Student: The target is an SRPBCC family protein with this sequence: MVEARSDVILPVSPEAAFAAVSDLDHADWLPAVRGVRHIGGPSGGVGARYEVEAGFVGRHLRGVLVCRELSPPRRLVMVLEEGLDLTITVDVAAAGGGCSVEIAARYSVGSGPLAGAVERASQGAARRETARACEQLAGRFGRKVNQQRPA

The starting minibinder, 94 residues long, is: SKALQRRLLRAVEAGERLWAAEADAYGAAVGDEALHDAYLERQEATTKEHLVMAARLIFADDPDEEDNERYLQGLLARMTRFVARLRRRFRRNH

Predicted complex (target, then binder):
């Protein structure tokens, strides 16, 4: 079991940030994902299923993310339907005059003598992907400004 | 790179120690050559798959692709020999 997380402060309300992250038809803030397409279930609701294409270790992978929890404006949970035991969690909270967004990924590759080695080897990539998601989300709301640097 | 290859080797060595202990415990519990062989076959397949995955993750940005691939093939062959050793150990004890 591996968990990676990153957070970012955004200059928008929790409601605005959550609306953006929960709109998975336009999830260009997910850097590992090359494409997203709604294929079933209520769009923007629990049970929504999205076909995703992602780059991972030089491979194109196709999978289905399912919305497991949607609690506006606070929390979104997506799970990978098949393959890896992967859960992506987004938590949004008020912070100063804007919000804090935390993105976490939690996964397991199963059992076996080298399962832990696989998970440990993937830790850096998982941390990088959650950090990139936070950065791209910040870019979406700071488009053409991008001056969060002083912090 | 040699540092990344050593990192993968350390993971393999740790995995072999865990596997030897698990295989001995399983063999003692079942005491049956066919069941032990089937266990080792399943474990070998899964473990080799994980070795390839770990290697791809560890070597992802390393430009020494050919050298790293030869190293990985060597570790896969090492794993085949390791499994054969576990099988022989069970047969000696039963």
């Amino acid at each position: 079991m591996v968990e990676a997380r990153s957070d970012v402060i955004l200059p928008v309300s929790p409601e605005a940030a959550f609306a953006a992250v929960s709109d998975l038809d336009h999830a260009d803030w997910l850097p590992a994902v090359r494409g997203v397409r709604h294929i079933g279930g209520p769009s923007g609701g629990v049970g929504a299923r999205y076909e995703v294409e992602a780059g991972f270790v030089g491979r194109h992978l196709r999978g289905v993310l399912v919305c497991r929890e949607l609690s506006p404006p606070r929390r979104l949970v997506m799970v990978l339907e098949e393959g890896l035991d992967l859960t992506i969690t987004v938590d949004v909270a008020a912070a100063g005059g804007g919000c804090s967004v935390e993105i976490a990924a939690r996964y397991s590759v199963g059992s076996g003598p080298l399962a832990g080695a696989v998970e440990r080897a993937s830790q850096g990539a998982a941390r990088r992907e959650t950090a990139r998601a936070c950065e791209q989300l910040a870019g979406r709301f700071g488009r053409k400004v991008n001056q969060q640097r002083p912090a | 790179s040699k540092a990344l290859q050593r990192r993968l080797l350390r993971a393999v060595e740790a995995g072999e120690r865990l596997w030897a202990a698990e295989a001995d415990a399983y063999g003692a519990a079942v005491g049956d050559e066919a069941l032990h062989d089937a266990y080792l076959e399943r474990q070998e397949a899964t473990t080799k798959e994980h070795l390839v995955m770990a290697a791809r993750l560890i070597f992802a940005d390393d430009p020494d692709e050919e050298d790293n691939e030869r190293y990985l093939q060597g570790l896969l062959a090492r794993m085949t020999r390791f499994v054969a050793r576990l099988r022989r150990r069970f047969r000696r004890n039963h």

Where do the two meet?

Tutor: The site is largely nonpolar. It includes the target's P113, the helix after it carrying L114, A115, V118, A121 and S122, and a loop around V57, next to the charged R59. The binder's second helix supplies most of the contacts, from T47 to I58, while W19 in its first helix rests on target P113. The structures and all effects on binding are computed predictions, not measurements.

Student: The first step is H50F/L57I. Binder H50 lies against target L114, A115 and V118, and binder L57 against F56, V57, A121 and S122. What happens?

Tutor: Predicted binding is weaker, so the start remains the running best. The variant cannot be placed reliably on the target, which leaves no new contacts to show which mutation is responsible.

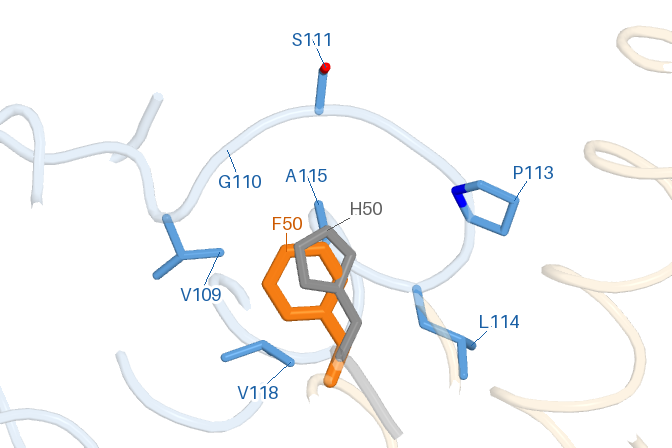
H50F is shown by target V109, L114, A115 and V118, with the old side chain gray, the new one orange and target residues blue. Each close-up shows one of several predicted models, with close polar atoms joined by dashes; the discussion ignores those that don't recur across predictions.

Student: What about A54Q/L57F? It changes L57 again, along with binder A54, which touches target V118.

Tutor: This pair is expected to hurt, and its position on the target is uncertain. A polar glutamine may suit the greasy V118 poorly, though the phenylalanine could also be the cause.

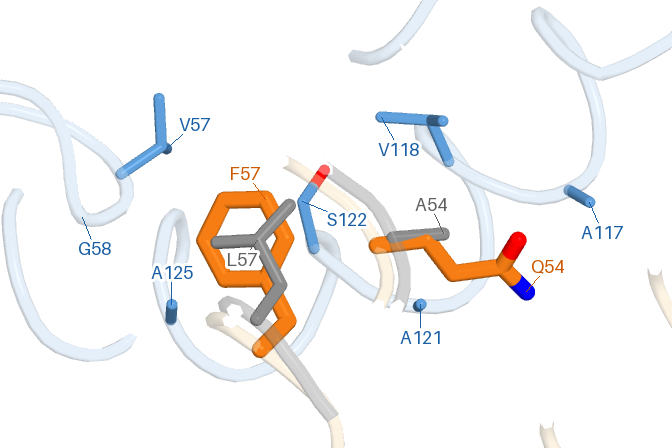
A54Q and L57F appear among target V57, V118, A121 and S122.

Student: A11Y/L57Y puts tyrosine at that same leucine and at binder A11, which only grazes target L114 and A117.

Tutor: It scores level with the running best and is not kept. Y11 meets target A117 and R120, while Y57 holds V57, A121 and S122 and trades F56 for A125. There seems to be room for both rings, with no net benefit.

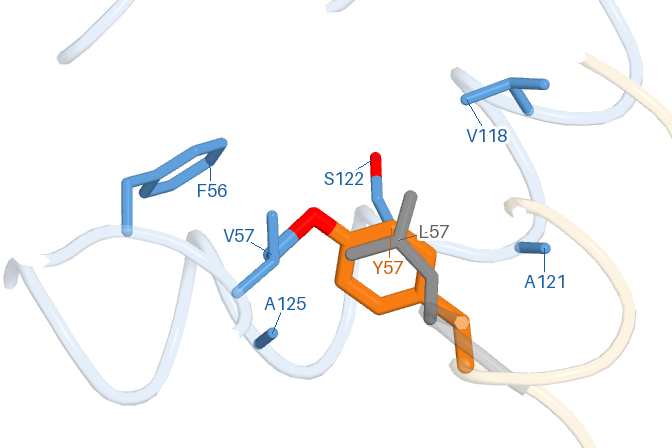
L57Y is drawn with target F56, V57, A121, S122 and A125.

Student: And L57M/M79Y? L57 spans the target's loop and helix, while M79, in the binder's third helix, brushes target L114.

Tutor: By the model, this variant is far less likely to bind, and it is dropped. No dependable arrangement of the complex emerges, so contacts cannot explain the loss.

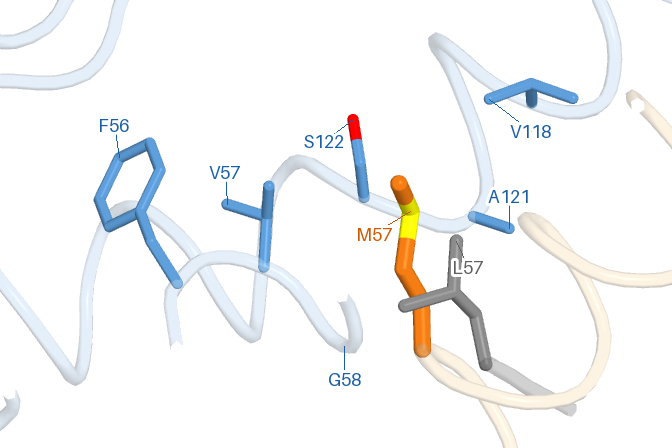
L57M is shown beside target F56, V57, A121 and S122.

Student: Next is R7H/M53L. Binder R7 is at the fringe of target R120 and A121, and binder M53 sits on V118.

Tutor: The pair is predicted to be tolerated, with no gain, so the start stays. H7 has no lasting contact, and L53 touches target G58, R59 and V118. Leucine probably covers V118 about as well as methionine does.

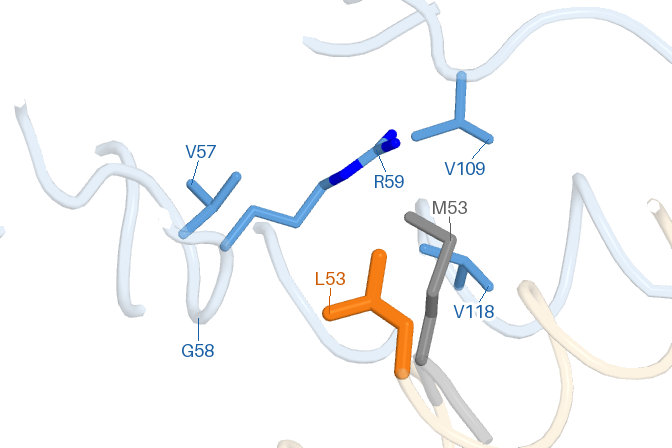
M53L appears with target G58, R59 and V118.

Student: R7K/R56K changes that fringe arginine and binder R56, which leans on target V57 close to the like-charged R59.

Tutor: Predicted binding is about the same, and neither mutation is retained. K7 makes no steady contact, and K56 just reaches target G58. Lysine keeps the positive charge, which may be why little changes.

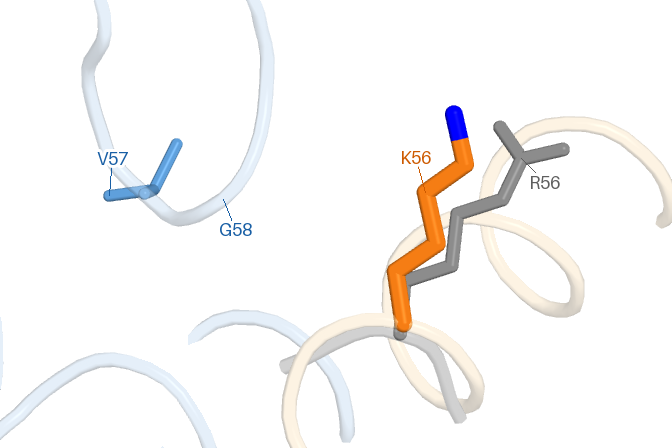
R56K is drawn next to target V57 and G58.

Student: How does R7A/G15R fare? Binder G15, like R7, is only just in contact, in its case with target P113 and L114.

Tutor: It scores far below the running best, without a trustworthy placement. Glycine has no side chain, so a long arginine there might crowd the target or the binder's own helices.

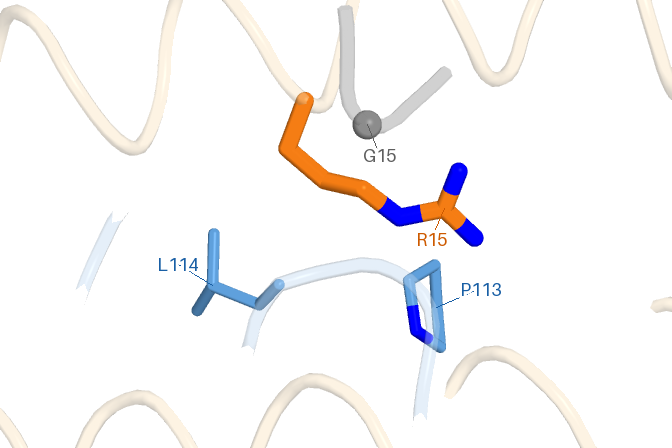
G15R is shown near target P113 and L114.

Student: G15F/L18F replaces the same glycine, plus binder L18, which lightly touches target P113.

Tutor: These mutations are predicted to be very damaging, and the model cannot settle on a complex. Two chemically different large residues at 15 now accompany large losses. That suggests a lack of space, although neither is tested alone.

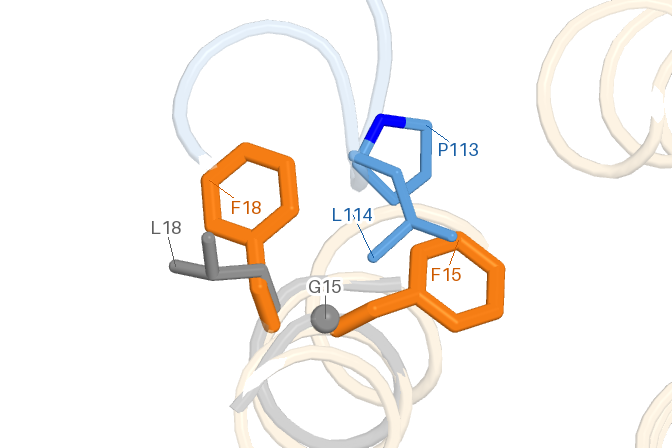
G15F and L18F are laid onto the earlier design's pose by target P113 and L114.

Student: What of R7E/V12I? It reverses the binder's charge near target R120 and enlarges binder V12, which skims L114.

Tutor: Predicted binding is much weaker, so the start still stands. There is no reliable structure to inspect, and the faint original contacts do not account for so large a drop.

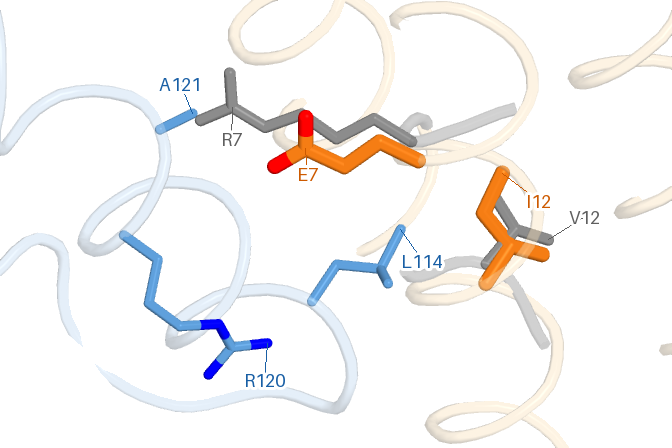
R7E and V12I are overlaid on the earlier design's pose with target L114, R120 and A121.

Student: L51F/I58M alters the second helix, where binder L51 contacts target L114 and binder I58 contacts A121.

Tutor: That is expected to hurt badly, and the binder's placement becomes uncertain. Both replacements are still hydrophobic, so the trouble may be shape at either position.

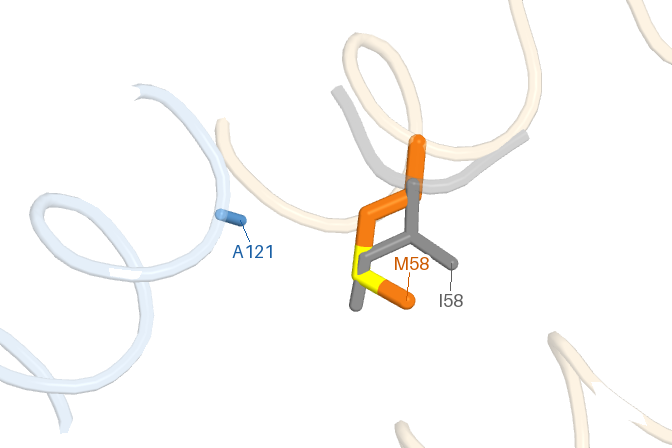
I58M is laid onto the earlier design's pose beside target A121.

Student: Then comes W19F/Y71H. Binder W19 rests on target P113, while Y71, in the third helix, has no consistent contact with the target.

Tutor: This one scores above the start and becomes the running best. F19 stays on P113, binder L18 now settles against it too, and H71 remains out of steady contact. The smaller ring may let the first helix sit more snugly, but an indirect effect of Y71H is also possible.

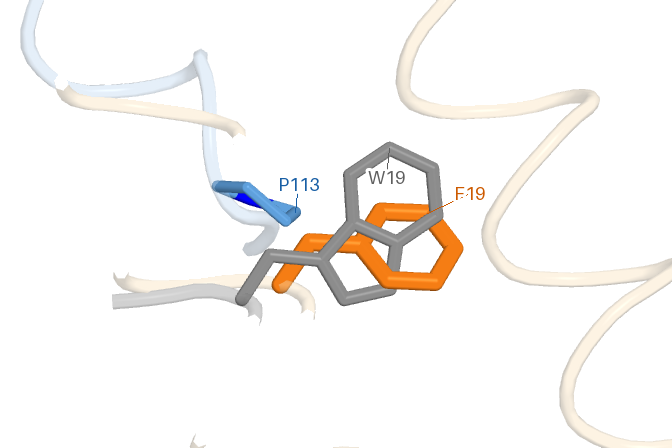
W19F is shown against target P113.

Student: From that design, what does R56E/L57M do? Binder R56 now only brushes target G58, and L57 covers V57, A121 and S122.

Tutor: The model makes it less likely to bind, and it is set aside. E56 forms a salt bridge with target R59, but M57 keeps only S122. The charge pair may not repay the lost nonpolar packing.

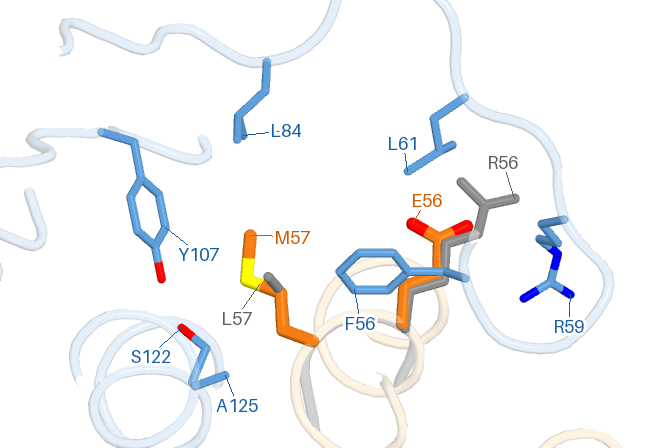
R56E and L57M appear with target F56, R59 and S122, the old binder laid onto the new pose.

Student: And L18R/A54L? Binder L18 lies on target P113, and A54 on V118.

Tutor: The pair is predicted to be advantageous, and both mutations join the running best. R18 still lies along P113 and adds a hydrogen bond to its backbone. L54 reaches target A117 as well as V118, and binder R56 and L57 gain packing against G58. Leucine plausibly fills a nonpolar gap that alanine leaves open and glutamine suits poorly, though the credit cannot be divided between the two mutations.

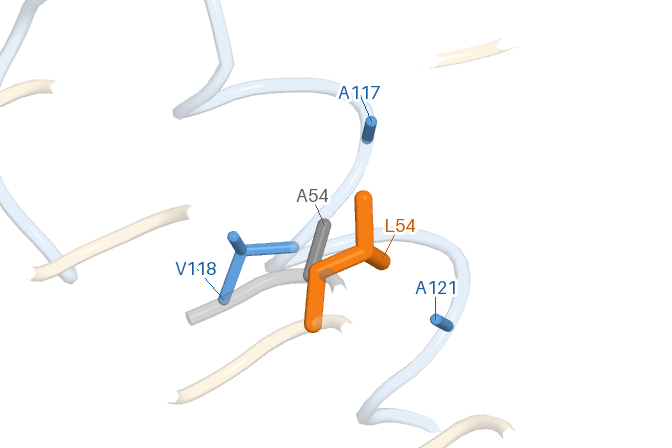
A54L is drawn with target A117, V118 and A121.

Student: In T47L/E49D, binder T47 starts out touching target L114, and E49 has a salt bridge to R59. Does that step matter?

Tutor: It is expected to make little difference, and the running best is unchanged. L47 still meets L114 and D49 still pairs with R59, so each apparently does its predecessor's job.

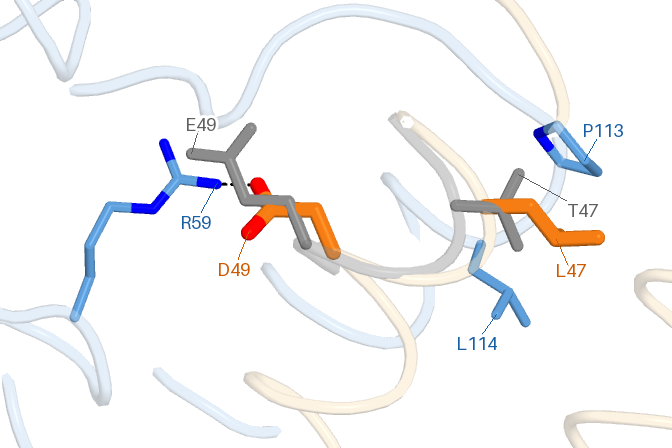
T47L and E49D are shown with target R59, P113 and L114.

Student: What about F19L/M53F? Binder F19 is on target P113, and M53 now lies against R59, V109 and V118.

Tutor: It scores below the running best and is discarded. Both new residues keep those partners, but binder R56 and L57 lose target G58. A small shift against that loop might be the cost.

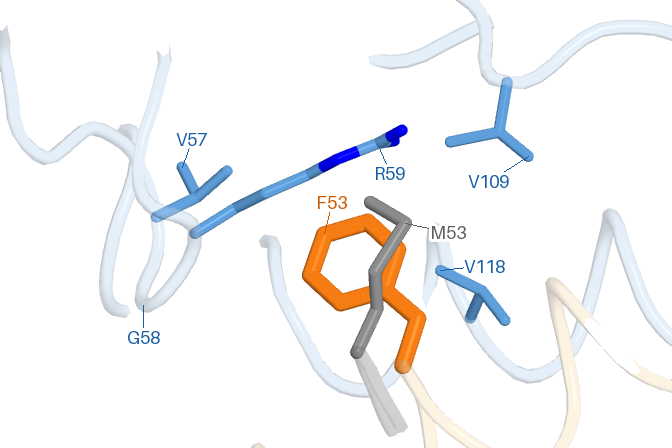
M53F appears among target G58, R59, V109 and V118.

Student: L51F/L57M changes two binder leucines, L51 on target L114 and L57 on V57, G58, A121 and S122.

Tutor: Predicted binding weakens, so both leucines stay. F51 keeps L114, but M57 loses G58. Binder M53 also loses target V109, and L54 moves from A117 to L114. The new shapes seem to disturb their neighbors' packing.

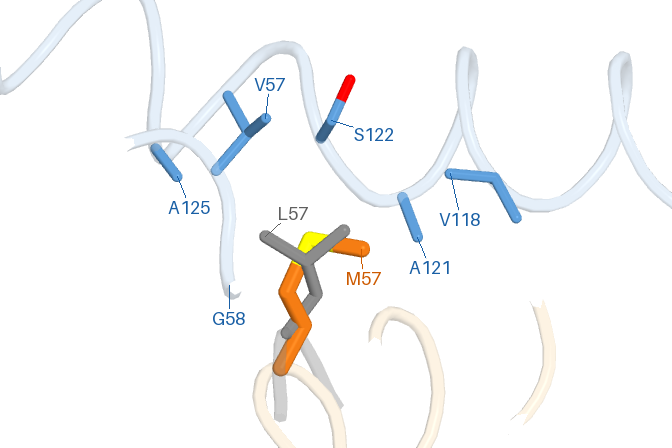
L57M is drawn beside target V57, G58, A121 and S122.

Student: And F19M/M53W? Again binder F19 begins on target P113, and M53 on R59, V109 and V118.

Tutor: This step is expected to help, and it gives the new running best. M19 stays on P113. W53 keeps the methionine's partners, reaches target L84 and hydrogen-bonds to the backbone of V57. Meanwhile binder E49 loses its salt bridge to R59, H50 its packing on V109, and R56 its packing on G58. Tryptophan offers a broad ring and an NH donor that leucine and phenylalanine lack, which may outweigh those losses, though M19 could contribute.

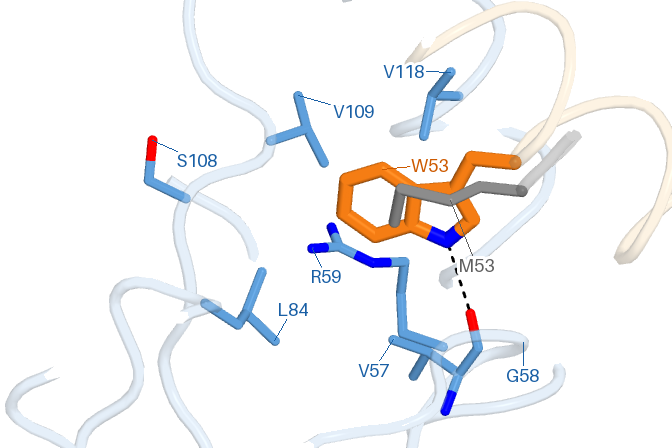
M53W is shown with target V57, R59, L84, V109 and V118.

Student: Which design is best overall?

Tutor: The one carrying L18R/W19M/M53W/A54L/Y71H relative to the start. Its predicted binding is far stronger, and its interface is modelled with confidence. Its sequence is: SKALQRRLLRAVEAGERRMAAEADAYGAAVGDEALHDAYLERQEATTKEHLVWLARLIFADDPDEEDNERHLQGLLARMTRFVARLRRRFRRNH

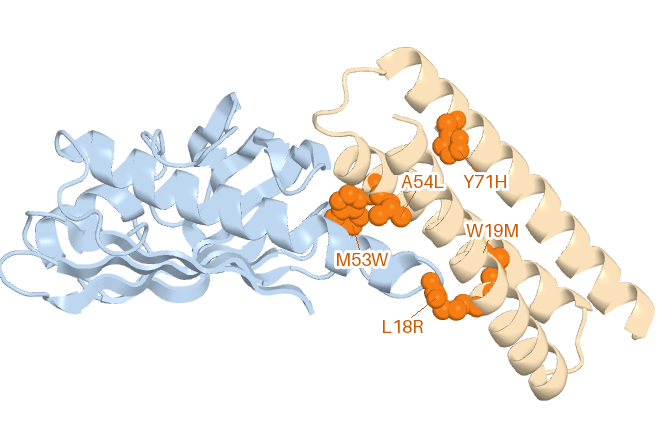
The whole final complex shows the target in pale blue, the binder in pale orange and the side chains that differ from the start as orange spheres.

Student: So what does this target want from a binder?

Tutor: The predictions favor close nonpolar packing, edged with hydrogen bonds to the target's backbone. The binder's second helix carries most of it. T47, H50 and L51 surround target L114, with H50 also bonding to the backbone of V109. Leucine at 54 covers target A117 and V118, leucine at 57 covers A121 and S122, and tryptophan at 53 reaches from V118 to L84 and the V57 backbone. In the first helix, the favored pair for target P113 is arginine at 18, able to donate a hydrogen bond, and a hydrophobic residue such as methionine at 19.

Since the mutations come in pairs, lessons about single positions are inferences. With that caution, the predictions argue against bulk at binder position 15, phenylalanine at 51, and replacing L57, which at best accompanies no change. They also discourage giving up packing for a salt bridge to target R59, which the best design does without.